# Residue swaps in a minibinder against a Streptomyces DUF4265 protein

The target was the DUF4265 domain-containing protein from Streptomyces sp. CB03238.

Target sequence: MKETATVKIAFRLDPEIAEQTGVHVESVWGADTSAPDTYRLCSIPFLVTGVSLGDEVRAERSDDRLWFSRKVKDAGNSTVAIWTEDAELVETVRDELRRIGCESELWRQRMVSANVPAHVSIGDVWEVLNKYSEDRLTYWERSISAVHEEE

Starting minibinder sequence: MKKPKTILKELGVSGDQKELLFYIHKALRKVKKEYRGTLPHKASIPFKLGDDNVTVTAILEKESENSIKMSIEVTAKGNKVTSPVKFYFKILN

Co-folded model of the target and the binder:
């Protein structure tokens, strides 16, 4: 997934997320594709919903920014957001997810955004997270691919 | 949310925890997808877990002016288990 990303694709965030975080726009790295105005996402989205690493999206230039228009190809990867107040649990969870094949990024010390590759069982991800989800962390789906939805 | 092992034990059902958890998430997705702004709102998924008929119902309820509470209810063998869910839902409008 670390091909030459040449552009940033701007996403307008859901109003609730913007209110909670103070962030209204998230930019995600993208690589050109052979189709016009179509880009492949090259980084794990943090706050944006409905897209994951590797998805192809259309984007349109406006006001010197390249704005997401719509998803055109589901690459099969999913994105899970994870929040915990327990700083030590953050790295434990990230290590457990990495062990089953999921890379992740950390934001503001307590929020983790994990990529779930198409070949990784989303149920295995739930098993990792559910060990802690009664009282130590919360998680939710930012984007779920067709592959994981029908697994 | 209650751990899948606890849910299975309280229902009196043997079965794959991972499979139960998969259908819990499927119900949570369904209730979100079907929600149109009217509360309370429920969505159910019946399935077989081993030889047992199980139904997971995801439930959205108003908690306060600007918040929605989410929970699940799992039924099997005449037993019912309810659990709050903190991890899935951003609403809404």

All structures and effects on binding described here were predicted by computation, and none was measured in an experiment.

## Step 1: Lys3 to Ser

Swapping Lys3 to Ser in the binder's N-terminal loop was predicted to impair binding, and the starting design was retained. The lysine had made a hydrogen bond to the backbone of target Lys131, whereas the serine only grazed target Asn130 and Glu134. Serine can donate a hydrogen bond too, but it was probably too short to reach the same partner.

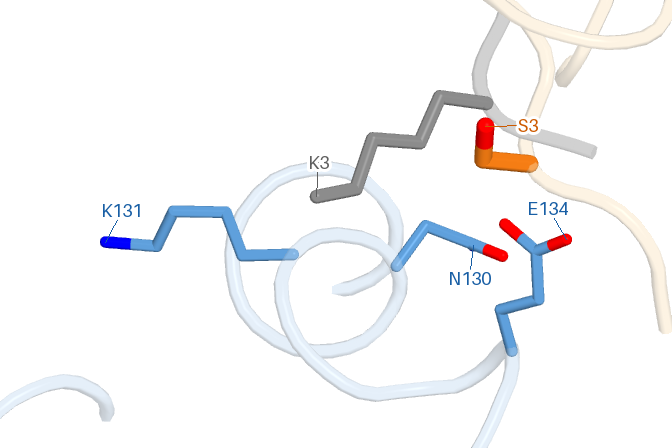
Binder Lys3 (gray) to Ser (orange), with target Asn130, Lys131 and Glu134 in blue. In every panel, a dashed line is a polar contact in that particular model; the text goes by what most predictions agree on, which may be fewer bonds.

## Step 2: Lys26 to Arg

With Lys26 changed to Arg in the binder's second helix, predicted affinity was lower, so the swap was dropped. The lysine had brushed target Glu149 and Glu150, and the arginine formed a hydrogen bond to the Glu149 backbone. Elsewhere, binder Ile91 settled against target Trp140, while binder Lys3 lost its bond to target Lys131. That loss may have outweighed the gains, since the local contacts gave no reason for the decline.

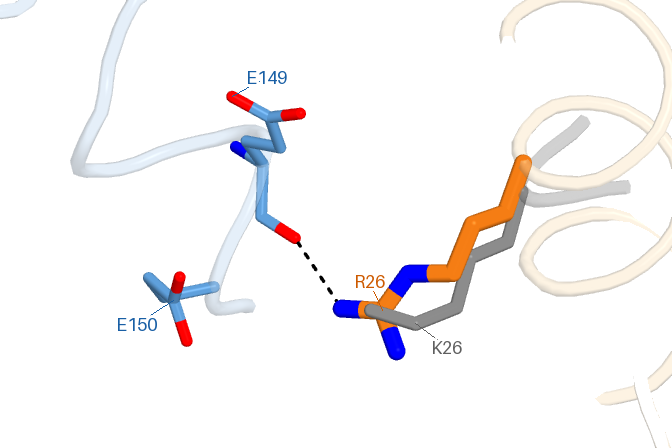
Binder Lys26 to Arg, beside target Glu149 and Glu150.

## Step 3: Phe87 to Ala

Phe87 to Ala, in the binder's C-terminal loop, was predicted to improve binding, and this variant became the best design so far. The ring had rested against target strand residues Thr138 and Tyr139, while the alanine made no lasting contact. At the other end of the binder, the Met1 backbone gained a hydrogen bond to target Glu134, and Lys3 moved its bond from the backbone of target Lys131 to that of Asn130. Removing the ring may have let the binder seat itself more comfortably.

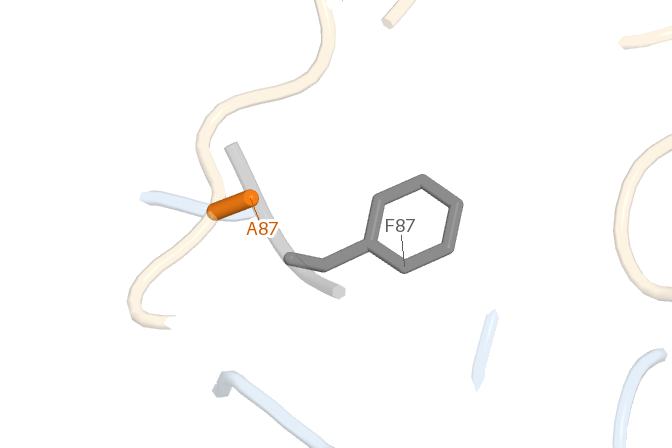
Binder Phe87 to Ala, with the old binder laid onto the new pose and no target residue near enough to be drawn.

## Step 4: Phe22 to Ile

Changing Phe22 to Ile in the binder's second helix was predicted to boost binding greatly, and the swap was carried forward alongside Ala87. The phenylalanine had lain against target Ile122 and Glu151. The isoleucine kept the Glu151 contact and met Gly123 in the target's helix. Nearby, binder Gln17 gained a hydrogen bond to target Glu127, although binder Asp16 also approached that like charge and binder Lys18 lost its packing against target Asp124. A glycine lets a neighbouring helix come close, and the smaller side chain plausibly allowed a snugger fit.

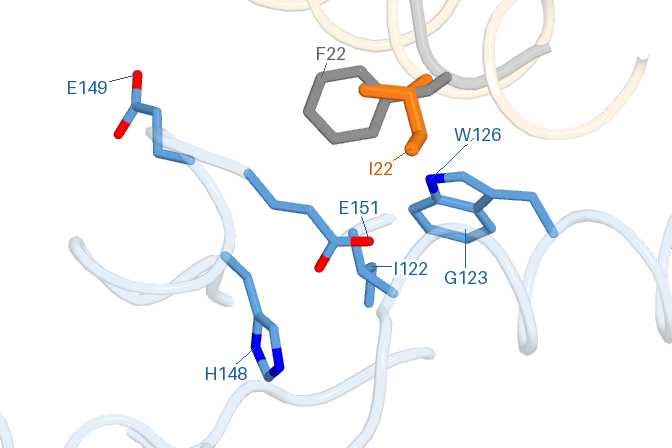
Binder Phe22 to Ile, among target Ile122, Gly123, Trp126, His148, Glu149 and Glu151.

## Step 5: Leu21 to Lys

Predicted affinity was far lower when Leu21, in the same binder helix, became Lys, and the leucine stayed. It had nestled against Trp126, Glu127 and Asn130 on the target's helix. The lysine variant could not be placed reliably on the target, so its contacts were unknown. The cost of burying a charge beside the tryptophan was a plausible cause, even with a glutamate nearby.

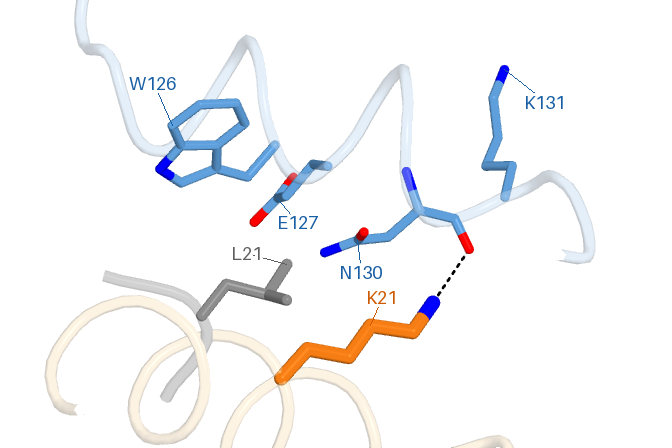
Binder Leu21 to Lys, with target Trp126, Glu127, Asn130 and Lys131.

## Step 6: Lys3 to Val

The swap of binder Lys3 to Val was predicted to be deleterious and was set aside. In the best design so far, the lysine bonded to the backbones of target Asn130 and Lys131. The valine leaned on Asn130 and bonded to it through its own backbone, while binder Lys2 picked up hydrogen bonds to target Lys131 and Glu134. These apparently did not make up for losing the long polar side chain and the bond from binder Gln17 to target Glu127.

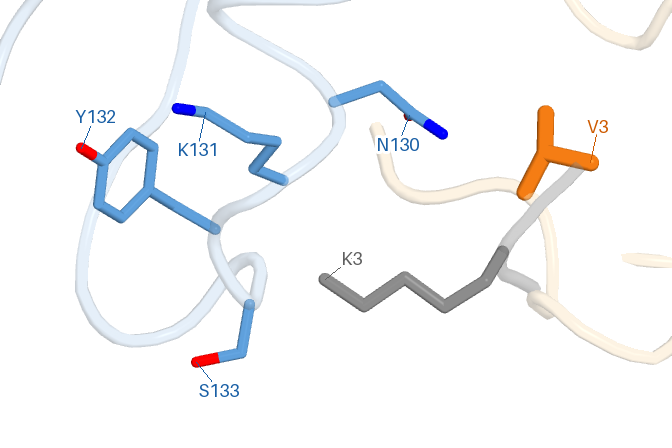
Binder Lys3 to Val, next to target Asn130, Lys131, Tyr132 and Ser133.

## Step 7: Ile22 to Leu

Binder Ile22 to Leu was predicted to be neutral, so isoleucine remained. The leucine preserved the contacts with target Gly123 and Glu151 and also reached Ile122. The site seemed to accept either branching pattern in an aliphatic side chain of this size.

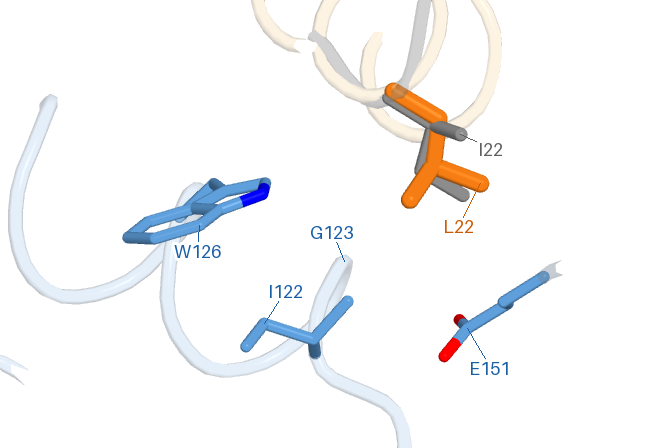
Binder Ile22 to Leu, with target Ile122, Gly123, Trp126 and Glu151.

## Step 8: Gln17 to Thr

Swapping Gln17 to Thr, at the start of the binder's second helix, left predicted affinity about the same, and the glutamine was kept. Both residues formed a hydrogen bond to target Glu127, which suggested that a hydroxyl could stand in for the amide as a donor.

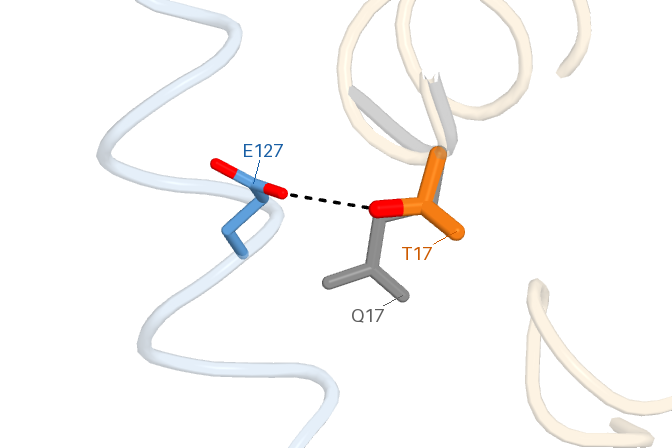
Binder Gln17 to Thr, opposite target Glu127.

## Step 9: Tyr88 to Phe

Tyr88 to Phe, in the binder's C-terminal loop, was predicted to have little effect on binding and was not adopted. The tyrosine had lain against target Tyr139 and Glu141 and hydrogen-bonded to the latter. Lacking the hydroxyl, the phenylalanine instead met Thr138 and Trp140 on the same target strand. The new packing may have offset the lost bond.

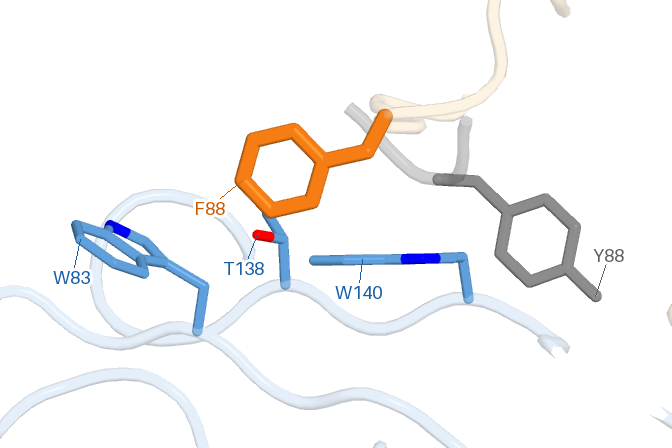
Binder Tyr88 to Phe, with the old binder laid onto the new pose, near target Trp83, Thr138 and Trp140.

## Step 10: Arg29 to Tyr

Changing Arg29 to Tyr in the binder's second helix was predicted to diminish binding, and the arginine was retained. It had stretched across target Glu141 and Ile144, forming a salt bridge with Glu141. The tyrosine touched both, reached target Glu149 and bonded to the Ile144 backbone, but carried no charge. Binder Lys32 took up a salt bridge with target Glu141, and binder His25 added a hydrogen bond to it.

Further along the helix, binder Gln17 lost its bond to target Glu127, and binder Ile22 parted from target Glu151. The rearranged network was apparently an incomplete substitute for the arginine's charge pair.

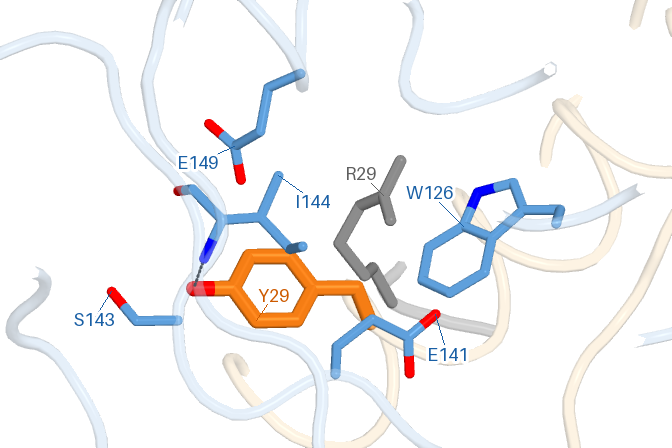
Binder Arg29 to Tyr, among target Trp126, Glu141, Ser143, Ile144 and Glu149.

## Step 11: Arg29 to Phe

With binder Arg29 swapped to Phe, predicted affinity was much lower than for the best design so far, which stayed unchanged. The ring contacted target Glu141, Ile144 and Glu149, but the salt bridge was gone, and binder Gln17 and Ile22 again let go of target Glu127 and Glu151, respectively. Unlike tyrosine, phenylalanine had no hydroxyl to offer the target's backbone, which may explain the steeper fall.

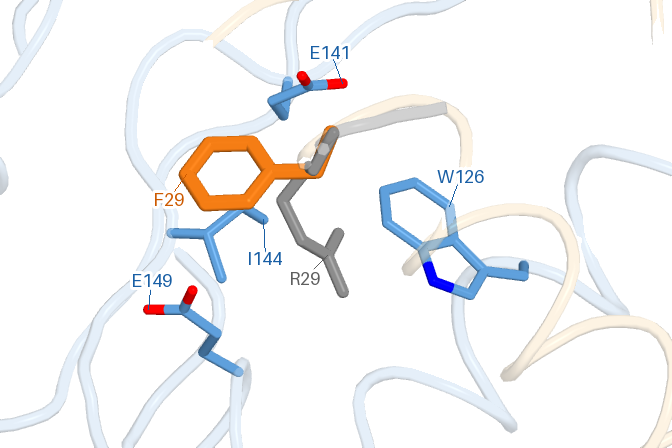
Binder Arg29 to Phe, with target Trp126, Glu141, Ile144 and Glu149.

## Step 12: Pro4 to Asp

Pro4 to Asp, in the binder's first helix, was predicted to impair binding and was discarded. By this stage the proline had no persistent contact with the target, and the aspartate only skimmed target Asn130, so the contacts did not explain the result. A less rigid helix start or an extra negative charge near an acidic surface could have contributed.

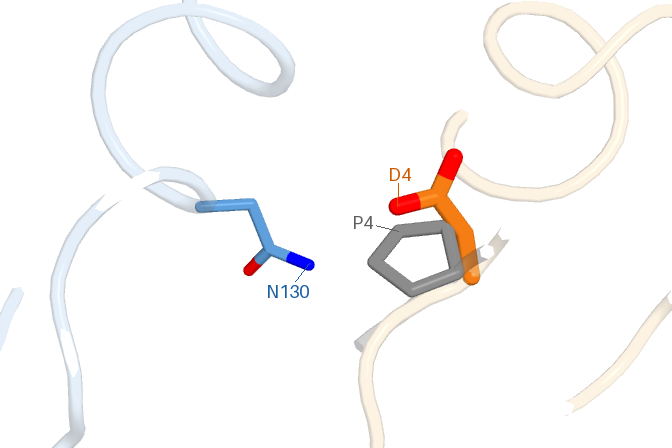
Binder Pro4 to Asp, near target Asn130.

## Step 13: Lys26 to Phe

Swapping binder Lys26 to Phe was predicted to be strongly deleterious, so the lysine stayed. In the best design so far it donated a hydrogen bond to the backbone of target Glu149, which a phenyl ring cannot do. The variant had no trustworthy bound arrangement from which to read new contacts. Since arginine had also lowered predicted affinity, both the charge and the slender shape of lysine may have mattered.

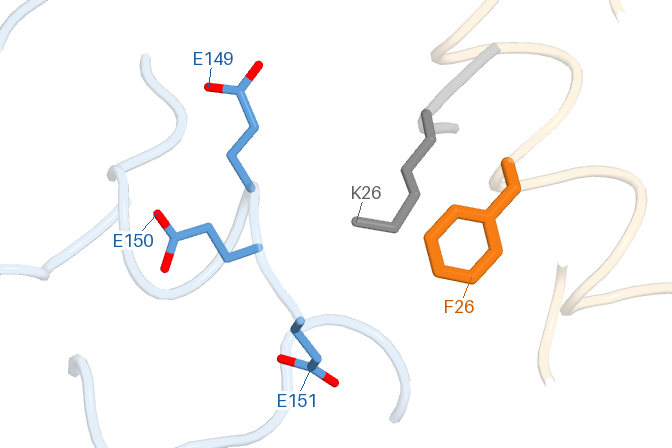
Binder Lys26 to Phe, with the variant laid onto the earlier design's pose, beside target Glu149, Glu150 and Glu151.

## Step 14: Leu21 to Tyr

Binder Leu21 to Tyr was predicted to diminish binding sharply and was not carried forward. The tyrosine met the same target residues as the leucine, Trp126, Glu127 and Asn130, so no missing partner accounted for the decline. A large, flat ring with a polar tip probably fitted this patch less well than a compact aliphatic group.

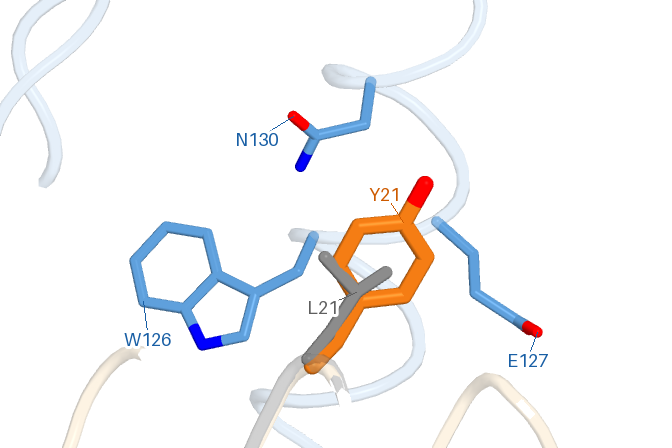
Binder Leu21 to Tyr, facing target Trp126, Glu127 and Asn130.

## Step 15: Leu21 to Met

When binder Leu21 became Met, predicted affinity was far lower, and leucine again kept its place. The methionine held on to target Trp126 but no longer lay against Glu127 or Asn130, and the bond from binder Gln17 to target Glu127 disappeared. Hydrophobicity alone thus seemed insufficient. Together with the lysine and tyrosine results, this pointed to a need for leucine's branched shape.

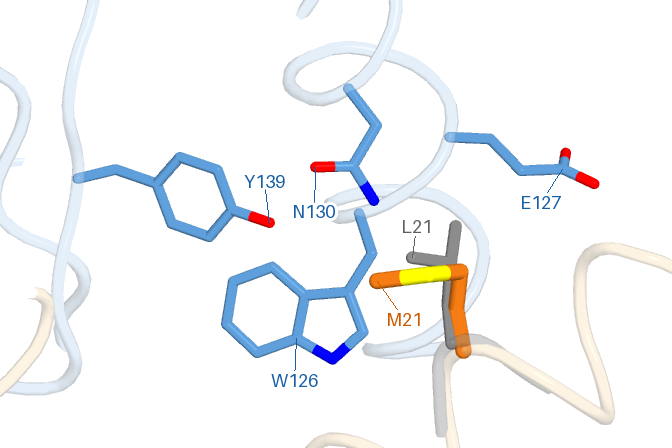
Binder Leu21 to Met, with target Trp126, Glu127, Asn130 and Tyr139.

## Step 16: Ile22 to Val

Shortening binder Ile22 to Val was predicted to impair binding, so the swap was dropped. Where the isoleucine had sat against target Gly123 and Glu151, the valine made only glancing contact with these and Trp126. Hydrogen bonds were also lost from binder Gln17 to target Glu127 and from the backbone of binder Lys86 to target Glu134. Being one carbon smaller, valine probably left the site underfilled.

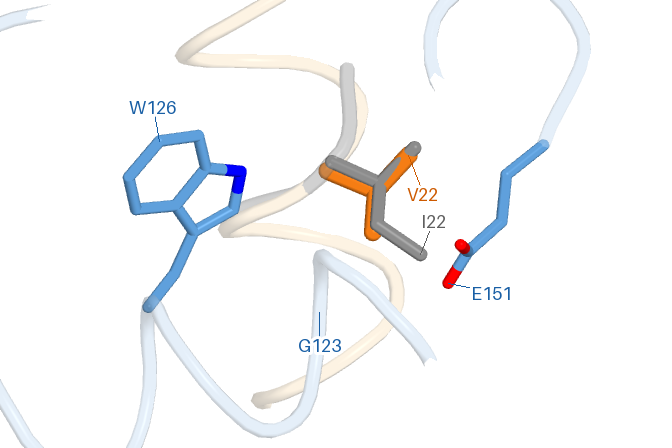
Binder Ile22 to Val, near target Gly123, Trp126 and Glu151.

## Step 17: Ile22 to Tyr

Binder Ile22 to Tyr was predicted to be highly deleterious, and the isoleucine was retained. The tyrosine lay against target Ile122 and Glu151 and hydrogen-bonded to the backbones of target His148, Glu149 and Glu151. However, the contact with target Gly123 vanished, as did the bond from binder Gln17 to target Glu127. This resembled the arrangement with the original phenylalanine, suggesting that a ring here held the helices in a poorer fit, which extra hydrogen bonds could not repair.

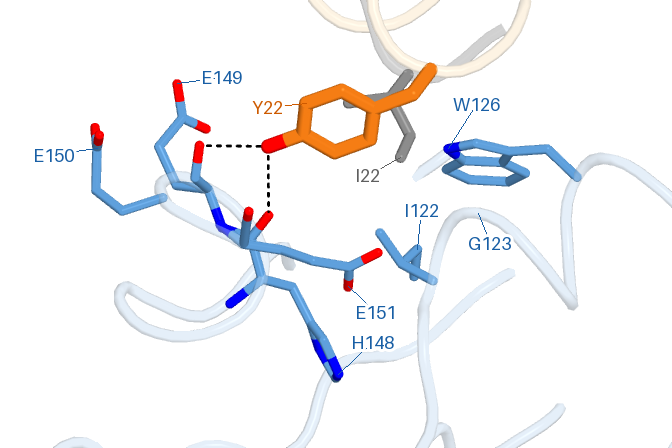
Binder Ile22 to Tyr, among target Ile122, Gly123, Trp126 and His148 through Glu151.

## Step 18: Arg29 to Met

Changing binder Arg29 to Met was predicted to impair binding severely, leaving the best design so far as it was. The methionine preserved the packing against target Glu141 and Ile144 but could not form the salt bridge. Binder Lys32 paired with Glu141 instead, and binder Gln17 lost its bond to target Glu127. As with both aromatic replacements, packing seemed unable to compensate for the missing positive charge at this position.

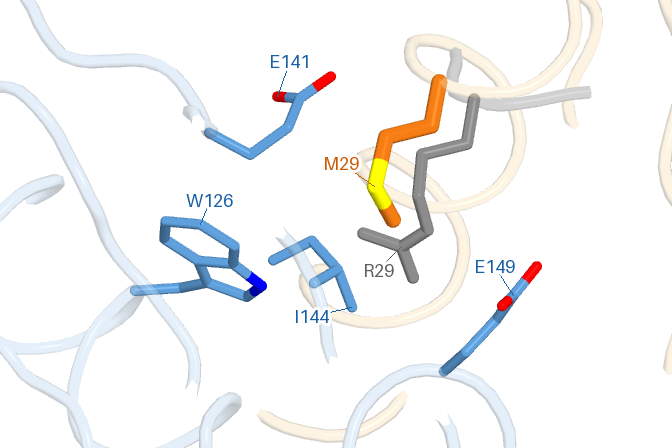
Binder Arg29 to Met, with target Trp126, Glu141, Ile144 and Glu149.

## The final design: Phe22 to Ile and Phe87 to Ala

The best design overall was the one from step 4, which combined Phe87 to Ala with Phe22 to Ile. Its predicted affinity was far higher than that of the starting design, and its interface was modelled with confidence.

Final sequence: MKKPKTILKELGVSGDQKELLIYIHKALRKVKKEYRGTLPHKASIPFKLGDDNVTVTAILEKESENSIKMSIEVTAKGNKVTSPVKAYFKILN

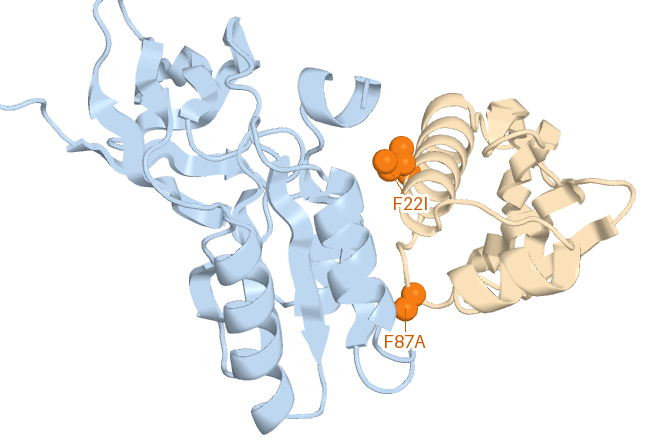
The whole final complex, with the target in pale blue, the binder in pale orange and the changed side chains, Ile22 and Ala87, as orange spheres.

## What this target wants from a binder

The predictions favored a binder helix with a closely fitted aliphatic centre. Binder position 21 called for leucine against target Trp126, Glu127 and Asn130, with lysine, tyrosine and even methionine all costly. Binder position 22 suited isoleucine or leucine beside target Gly123, where valine appeared too small and aromatic rings too bulky.

Around that centre, the predictions favored long, basic side chains on a largely acidic target surface. Binder Arg29 paired with target Glu141, while binder Lys26 and Lys3 reached the target's backbone at Glu149 and at Asn130 and Lys131, respectively. Every replacement tried at these positions lowered predicted affinity. Binder Lys18 and Lys33 formed salt bridges with target Asp124 and Glu149, and binder His25 lay against target Trp126 and Tyr139, although none of these was varied.

At the binder's edges, position 17 accepted glutamine or threonine and position 88 tyrosine or phenylalanine, while alanine was preferred to phenylalanine at 87 and proline to aspartate at 4. Above all, the predictions argued against altering the size of the central side chains or giving up the basic residues tested around them, even in exchange for additional contacts.